Client: The target is an IS1595 family transposase from Paenibacillus: METAAMSGDYESFCDRFASESACAAALFSAKWPAGFVCPRCSHTQAYALRCRRLLYECSGCGHQTSLLVGTVMEGSRTPLRKWFLAMFLISRPEKGTSAI

The starting minibinder is: HEELELLKEMLREMRASVERGGGPGFFPMSPELRSLVHAFARRALEMLEKYRDEFSEEEYEFYKRLMEEIVRHIEEHQ

Predicted starting complex, target first:
Amino acid sequence: METAAMSGDYESFCDRFASESACAAALFSAKWPAGFVCPRCSHTQAYALRCRRLLYECSGCGHQTSLLVGTVMEGSRTPLRKWFLAMFLISRPEKGTSAI
Amino acid sequence: HEELELLKEMLREMRASVERGGGPGFFPMSPELRSLVHAFARRALEMLEKYRDEFSEEEYEFYKRLMEEIVRHIEEHQ
């Protein structure tokens, strides 16, 4: 019977994923907790291509890798923040908690 | 009802991605995000059944299979 944590969960979630860069960092850290590792050549240097979120180019071999390719978010124009919030809202039993 | 419209938008985006050559996979996930995606997919399956008349037969079959794949994948890797 922990009722006091419900609005805190929503606020904490929104704070963690407040911006596109915060969302991107969460995904990057999940894939590469010790930093970038090229899936093709294992080189550890890459640069982020700003024209497409979560797209990185290996400095060693030029391979471009995206954390969204092959996923249900590939090619989506929807911001990561909107995806995360939508999943949070749909997954909760009482959607829109603290609203109104 | 707002929840259903939100789900429809998400499902349309997921379908568009799969049709462009994506797949049923999800981005790399921490354990917390994985739990979120799992709960989302289970809830989406419930909503598909509850609001079945809001979807054509073809849409329902596609979305149901997609959500079932996501759930199965997560459960196999837990």
């Amino acid at each position: 019977m922990e009722t006091a944590a419900m609005s805190g969960d929503y606020e904490s979630f929104c704070d963690r994923f407040a911006s596109e860069s915060a969302c991107a960092a969460a995904l990057f850290s999940a894939k590469w907790p010790a930093g970038f590792v090229c899936p093709r050549c294992s080189h550890t240097q890459a640069y982020a291509l700003r024209c497409r979120r979560l797209l990185y180019e290996c400095s060693g071999c030029g391979h471009q890798t995206s954390l969204l390719v092959g996923t249900v978010m590939e090619g989506s124009r929807t911001p990561l923040r909107k995806w995360f919030l939508a999943m949070f809202l749909i997954s909760r039993p009482e959607k829109g908690t603290s609203a109104i | 009802h707002e929840e259903l419209e939100l789900l429809k938008e998400m499902l349309r985006e997921m379908r568009a991605s799969v049709e462009r050559g994506g797949g049923p996979g999800f981005f790399p996930m921490s354990p917390e995000l994985r739990s979120l995606v799992h709960a989302f997919a289970r809830r989406a399956l419930e909503m598909l059944e509850k609001y079945r008349d809001e979807f054509s037969e073809e849409e329902y079959e596609f979305y149901k299979r997609l959500m079932e794949e996501i759930v199965r994948h997560i459960e196999e890797h837990q």

Consultant: All structures and binding outcomes here are predictions from modelled complexes, not measurements.

Client: The first mutant changes binder Phe26 to Met and His73 to Tyr. Loop residue Phe26 touches target Val72 and Met87; His73, in helix 3, has no steady contact. Hypothetically, would binding be worse or better?

Consultant: Neither, by prediction, so the starting design remains the current lead. Met26 keeps target Val72 but loses Met87, and Tyr73 makes no steady contact. The ring at 26 seems dispensable.

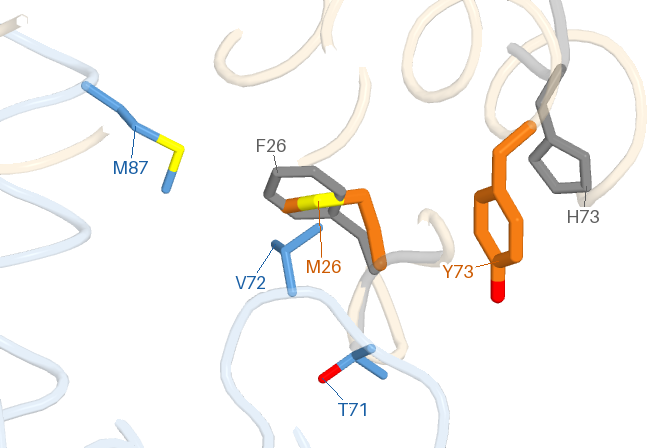
Phe26 to Met and His73 to Tyr, with old side chains gray, new ones orange, and target Thr71, Val72 and Met87 blue. Here and below, any dashes link polar atoms that lie close in one sampled model; the text follows the consensus of the predictions, so the two can differ.

Client: In the binder's loop, Gly23 forms backbone hydrogen bonds with target Gly70 and Val72, and Gly25 with Val72. Do Gly23 to Phe and Gly25 to Tyr improve recognition?

Consultant: No, predicted recognition worsens. Phe23 bonds to the backbone of target Thr71 instead, and Tyr25 only grazes the target. Bulky rings may disturb a backbone shape that glycine allows.

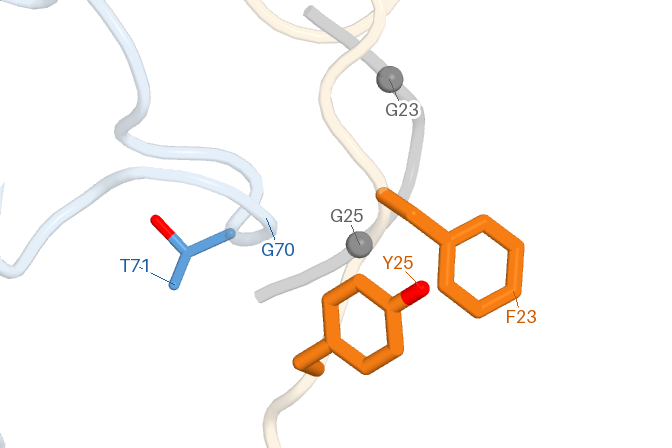
Gly23 to Phe and Gly25 to Tyr, with target Gly70 and Thr71.

Client: Binder Met10 touches target Trp83 and Ala86, Ser17 bonds to a target loop, and Phe27 and Leu33 meet a hydrophobic patch around target Phe84. Do Met10 to Glu, Ser17 to Asn, Phe27 to Ile and Leu33 to Asn gain affinity?

Consultant: No, they sharply reduce predicted affinity, and no reliable binding arrangement emerges. Polar groups on hydrophobic surface are a plausible cause, though no change is isolated.

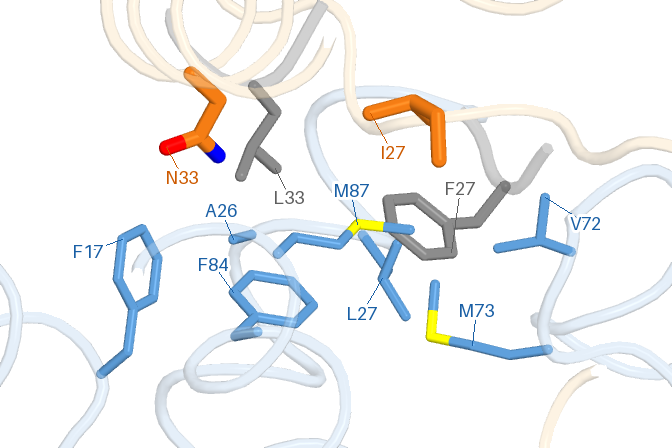
Phe27 to Ile and Leu33 to Asn, with target Phe17, Leu27, Met73, Phe84 and Met87.

Client: In helix 1, Glu9 forms a salt bridge with target Lys82, while Glu13 bonds to target Ser76 and touches Trp83. Do Glu9 to Ala and Glu13 to Gln reduce affinity?

Consultant: No, predicted affinity seems steady, and the current lead stays. The salt bridge disappears, while Gln13 keeps the old partners and adds a hydrogen bond to target Thr78. Neither charge appears essential.

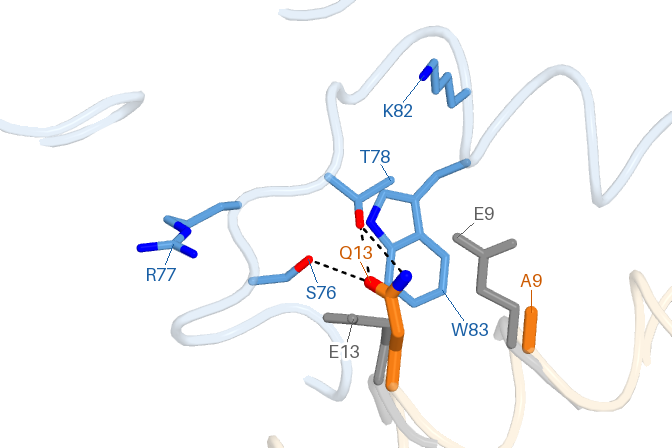
Glu9 to Ala and Glu13 to Gln, with target Ser76, Thr78, Lys82 and Trp83.

Client: Next come Phe27 to Arg, Pro28 to Leu, Leu36 to Phe and Phe40 to Thr. Between them, the old loop residues contact target Leu27, Ala30 and Phe84, and the helix 2 pair cover target Met87. Would this mutant be preferred?

Consultant: No, the current lead is predicted to bind far better. The mutant cannot be placed with confidence. Burying a charge at 27 or shrinking residue 40 could spoil hydrophobic packing.

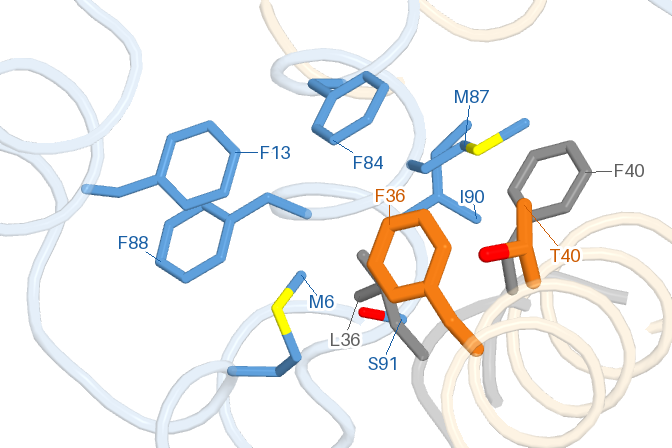
Leu36 to Phe and Phe40 to Thr, with target Phe13, Met87, Phe88 and Ile90.

Client: Binder Glu13 bonds to target Ser76, Gly23 pairs with target backbone, Phe27 reaches target Phe84, and Pro28 touches target Ala30, Lys31 and Leu67. Would Glu13 to Thr, Gly23 to Thr, Phe27 to Tyr and Pro28 to Ile make binding worse or better?

Consultant: Worse, as modelled. Thr13 loses the hydrogen bond, Tyr27 touches only target Thr71, and Ile28 just brushes target Ala30. Thr23 still bonds to the target, but binder Gly25 lets go. The loop seems to sit differently, with no single change clearly responsible.

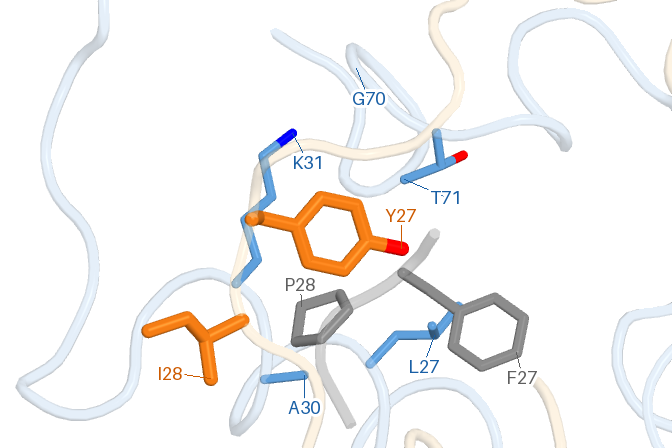
Phe27 to Tyr and Pro28 to Ile, the old binder laid onto the new pose, with target Leu27, Ala30, Lys31 and Thr71.

Client: Met14, in helix 1, lies against target Val72 and Trp83, and binder Gly23 pairs with the target's backbone. Do Met14 to Val and Gly23 to Gln improve recognition?

Consultant: No, predicted recognition worsens, and the binder's placement becomes uncertain. Valine may be too short to reach those partners, or the loop may need its glycine.

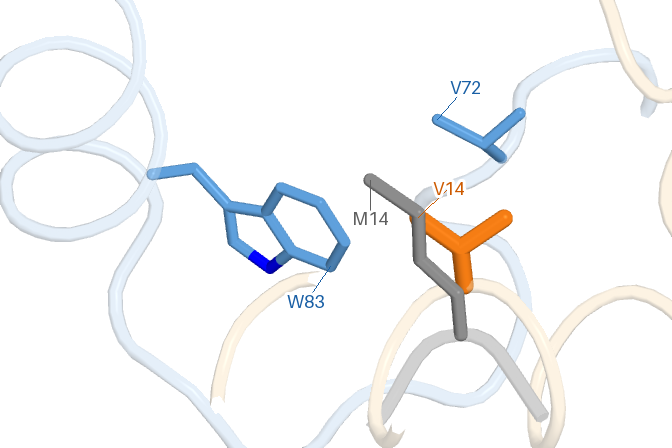
Met14 to Val, with target Val72 and Trp83.

Client: Binder Glu3 grazes target Leu89 and Ile90, Gly25 and Phe26 engage target Val72, and Arg42 has no steady contact. Do Glu3 to Leu, Gly25 to His, Phe26 to Met and Arg42 to Glu gain affinity?

Consultant: Yes, predicted affinity improves, and this mutant becomes the current lead. Leu3 rests against target Leu89, His25 keeps the backbone bond, Met26 still touches target Val72, and Glu42 has no steady partner. Leucine plausibly extends helix 1's hydrophobic face, but the credit cannot be divided.

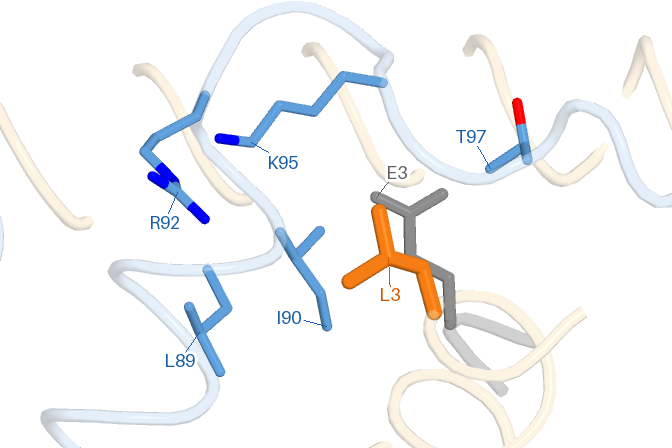
Glu3 to Leu, with target Leu89 and Ile90.

Client: Binder His1 has no steady partner, Met10 touches target Trp83, Ala86 and Met87, Gly23 pairs with target backbone, and Phe27 sits in the hydrophobic patch. Do His1 to Tyr, Met10 to Leu, Gly23 to Leu and Phe27 to Leu reduce affinity?

Consultant: Yes, predicted affinity falls steeply. Leu23 loses the backbone bonds, and binder Leu27 leaves target Met73, Phe84 and Met87 for Lys31, Leu67 and Thr71. Leu10 keeps most of the old packing, so the loop is the likelier cause.

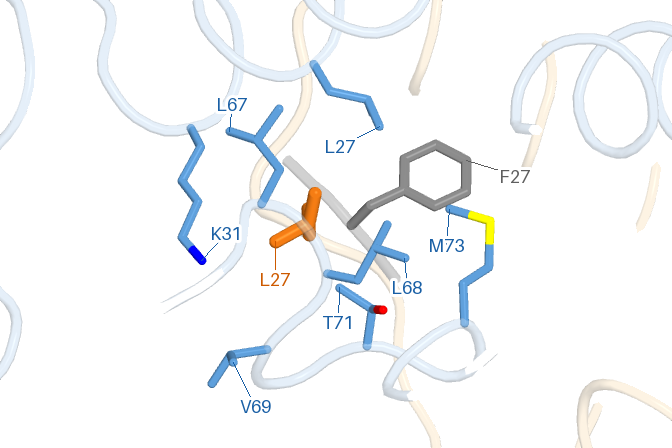
Binder Phe27 to Leu, with target Leu27, Lys31, Leu67, Thr71 and Met73.

Client: In the loop, Phe27 contacts target Leu27, Met73, Phe84 and Met87, while Met29 skims target Ala30. Would Phe27 to Tyr with Met29 to Arg be preferred over the current lead?

Consultant: Yes, it is predicted to bind better, and both changes carry forward. Tyr27 touches target Leu27, Ala30, Lys31, Thr71 and Met73 and hydrogen-bonds to the backbone of Leu67; Arg29 has no steady contact. Binder Gly23 adds a backbone bond to target Thr71, and His25 switches from target Val72 to Gly70. The hydroxyl may anchor the loop. Tyr27 also appears in an earlier, poorer mutant, so any benefit may depend on neighbours such as Gly23 and Pro28.

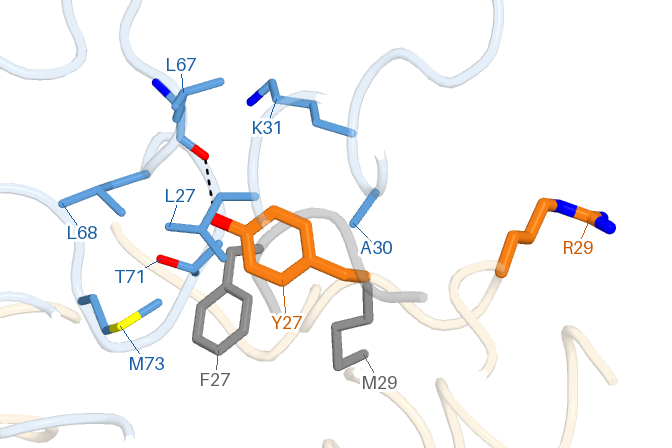
Phe27 to Tyr and Met29 to Arg, the old binder laid onto the new pose, with target Leu27, Ala30, Lys31, Leu67 and Thr71.

Client: In helix 2, Phe40 covers target Met87 and Ile90, and Arg43 lies along target Ile90 and Ser91. Would Phe40 to Met and Arg43 to Leu make binding worse or better?

Consultant: Far worse, by prediction, with no dependable bound arrangement. Both replacements are hydrophobic, so shape and reach probably matter here too.

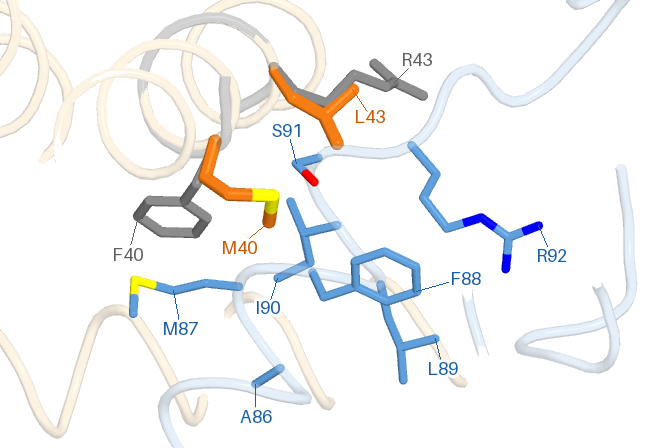
Phe40 to Met and Arg43 to Leu, laid onto the earlier design's pose, with target Met87, Ile90 and Ser91.

Client: Binder Glu13 and Met14 both touch target Trp83, and Met14 also meets target Val72. Do Glu13 to Lys and Met14 to Lys improve recognition?

Consultant: No, predicted recognition worsens greatly, leaving no trustworthy contacts to inspect. Lysine at 14 would probably bury a charge against nonpolar side chains.

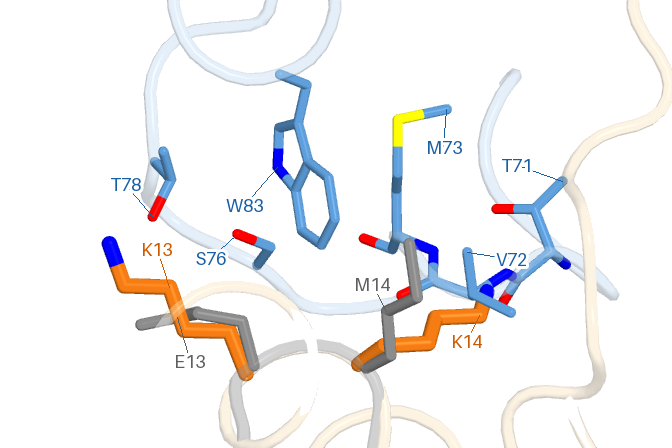
Glu13 to Lys and Met14 to Lys, laid onto the earlier design's pose, with target Val72, Ser76 and Trp83.

Client: Leu6, in helix 1, contacts target Ala86, Leu89 and Ile90, and Glu32, in helix 2, forms a salt bridge with target Arg16. Do Leu6 to Met and Glu32 to Ile gain affinity?

Consultant: No, they greatly reduce computed affinity. Met6 keeps the same partners, whereas Ile32 hardly reaches target Arg16. The lost salt bridge is the likelier cause, though methionine may also fit less well.

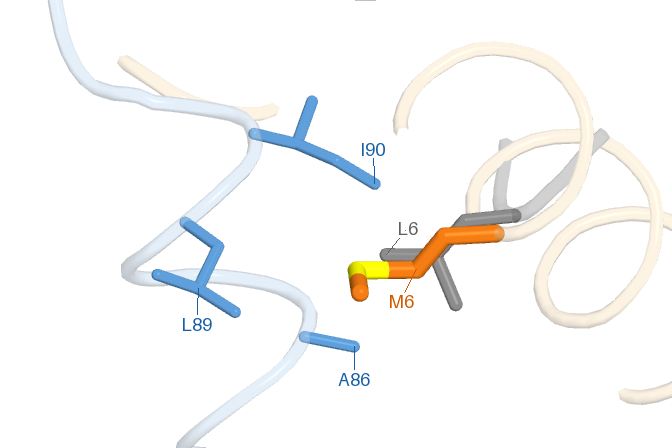
Leu6 to Met, with target Ala86, Leu89 and Ile90.

Client: Binder Met14 touches target Val72 and Trp83, and Leu33 now meets target Leu27, Ala30 and Phe84. Do Met14 to Lys and Leu33 to Ile reduce affinity?

Consultant: Yes, predicted affinity drops sharply, and the binder has no reliable placement. Lysine at 14 is again suspect, although isoleucine's different branching could contribute.

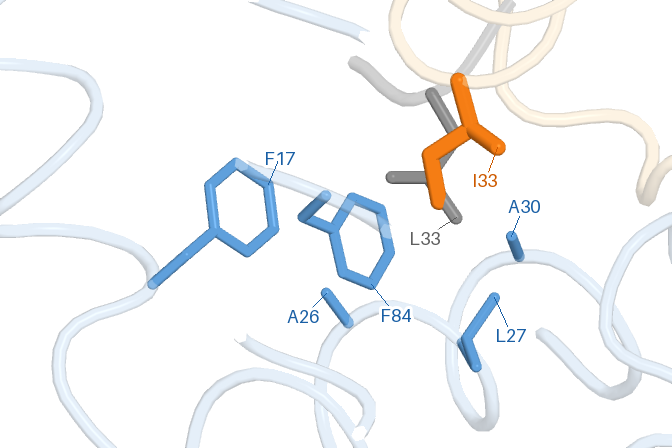
Leu33 to Ile, with target Phe17, Leu27, Ala30 and Phe84.

Client: Binder Leu6 sits against target Ala86, Leu89 and Ile90, and loop residue Gly21 brushes target Glu74. Would Leu6 to Glu with Gly21 to Glu be preferred?

Consultant: No, the current lead is expected to bind far better. The mutant's position is uncertain, but Glu6 would put charge on hydrophobic surface, and Glu21 might repel target Glu74.

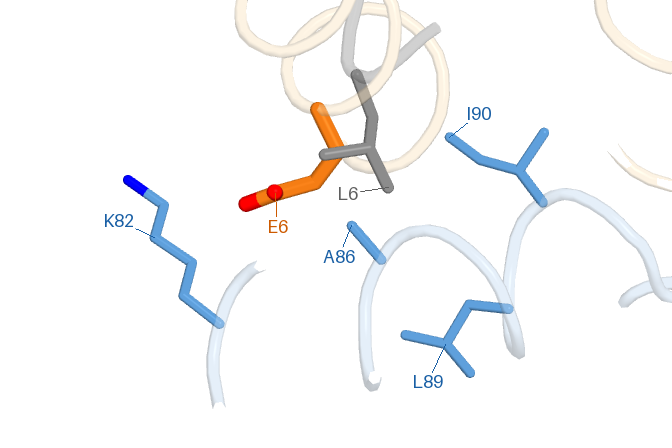
Leu6 to Glu, with target Lys82, Ala86, Leu89 and Ile90.

Client: Met10, in helix 1, touches target Trp83, Ala86, Met87 and Ile90, while His38, in helix 2, has no steady contact. Would Met10 to Ile and His38 to Arg make binding worse or better?

Consultant: Better, by prediction, and both changes are kept. Ile10 touches only target Trp83, and Arg38 has no steady partner, so the contacts do not explain the gain.

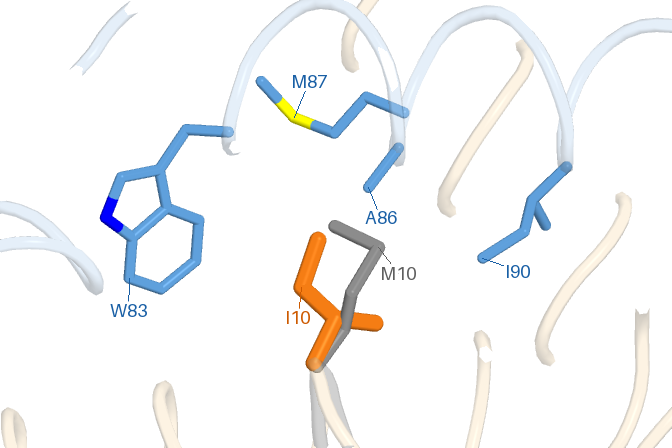
Met10 to Ile, with target Trp83, Ala86, Met87 and Ile90.

Client: Which design is best overall?

Consultant: The one combining Glu3 to Leu, Met10 to Ile, Gly25 to His, Phe26 to Met, Phe27 to Tyr, Met29 to Arg, His38 to Arg and Arg42 to Glu. It is predicted to bind far better than the start, with a confidently modelled interface.

Its sequence is: HELLELLKEILREMRASVERGGGPHMYPRSPELRSLVRAFAERALEMLEKYRDEFSEEEYEFYKRLMEEIVRHIEEHQ

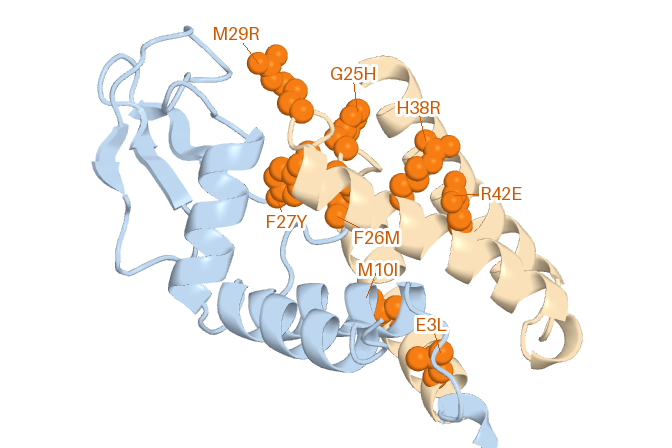
The final complex, with the target pale blue, the binder pale orange, and side chains that differ from the start as orange spheres.

Client: What does this target want from a binder?

Consultant: The predictions favor hydrophobic side chains against the target helix running through Trp83 and Ile90: binder Leu3, Leu6, Leu7, Ile10 and Met14 from helix 1, and Leu33, Leu36 and Phe40 from helix 2, flanked by the long Arg43. They also favor hydrogen bonds to the backbone of the target loop around Val72, from binder Ser17, Arg20, Gly23 and residue 25. Position 27 suits an aromatic ring, with tyrosine able to bond to target Leu67, and position 32 an acid facing target Arg16. Binder positions 9, 13, 25 and 26 tolerate some variation.

Because the changes come in groups, individual roles remain inferences. Still, the predictions argue against charge at binder positions 6, 14 or 27, replacing Gly23, losing the Glu32 salt bridge, or trimming Phe40 and Arg43.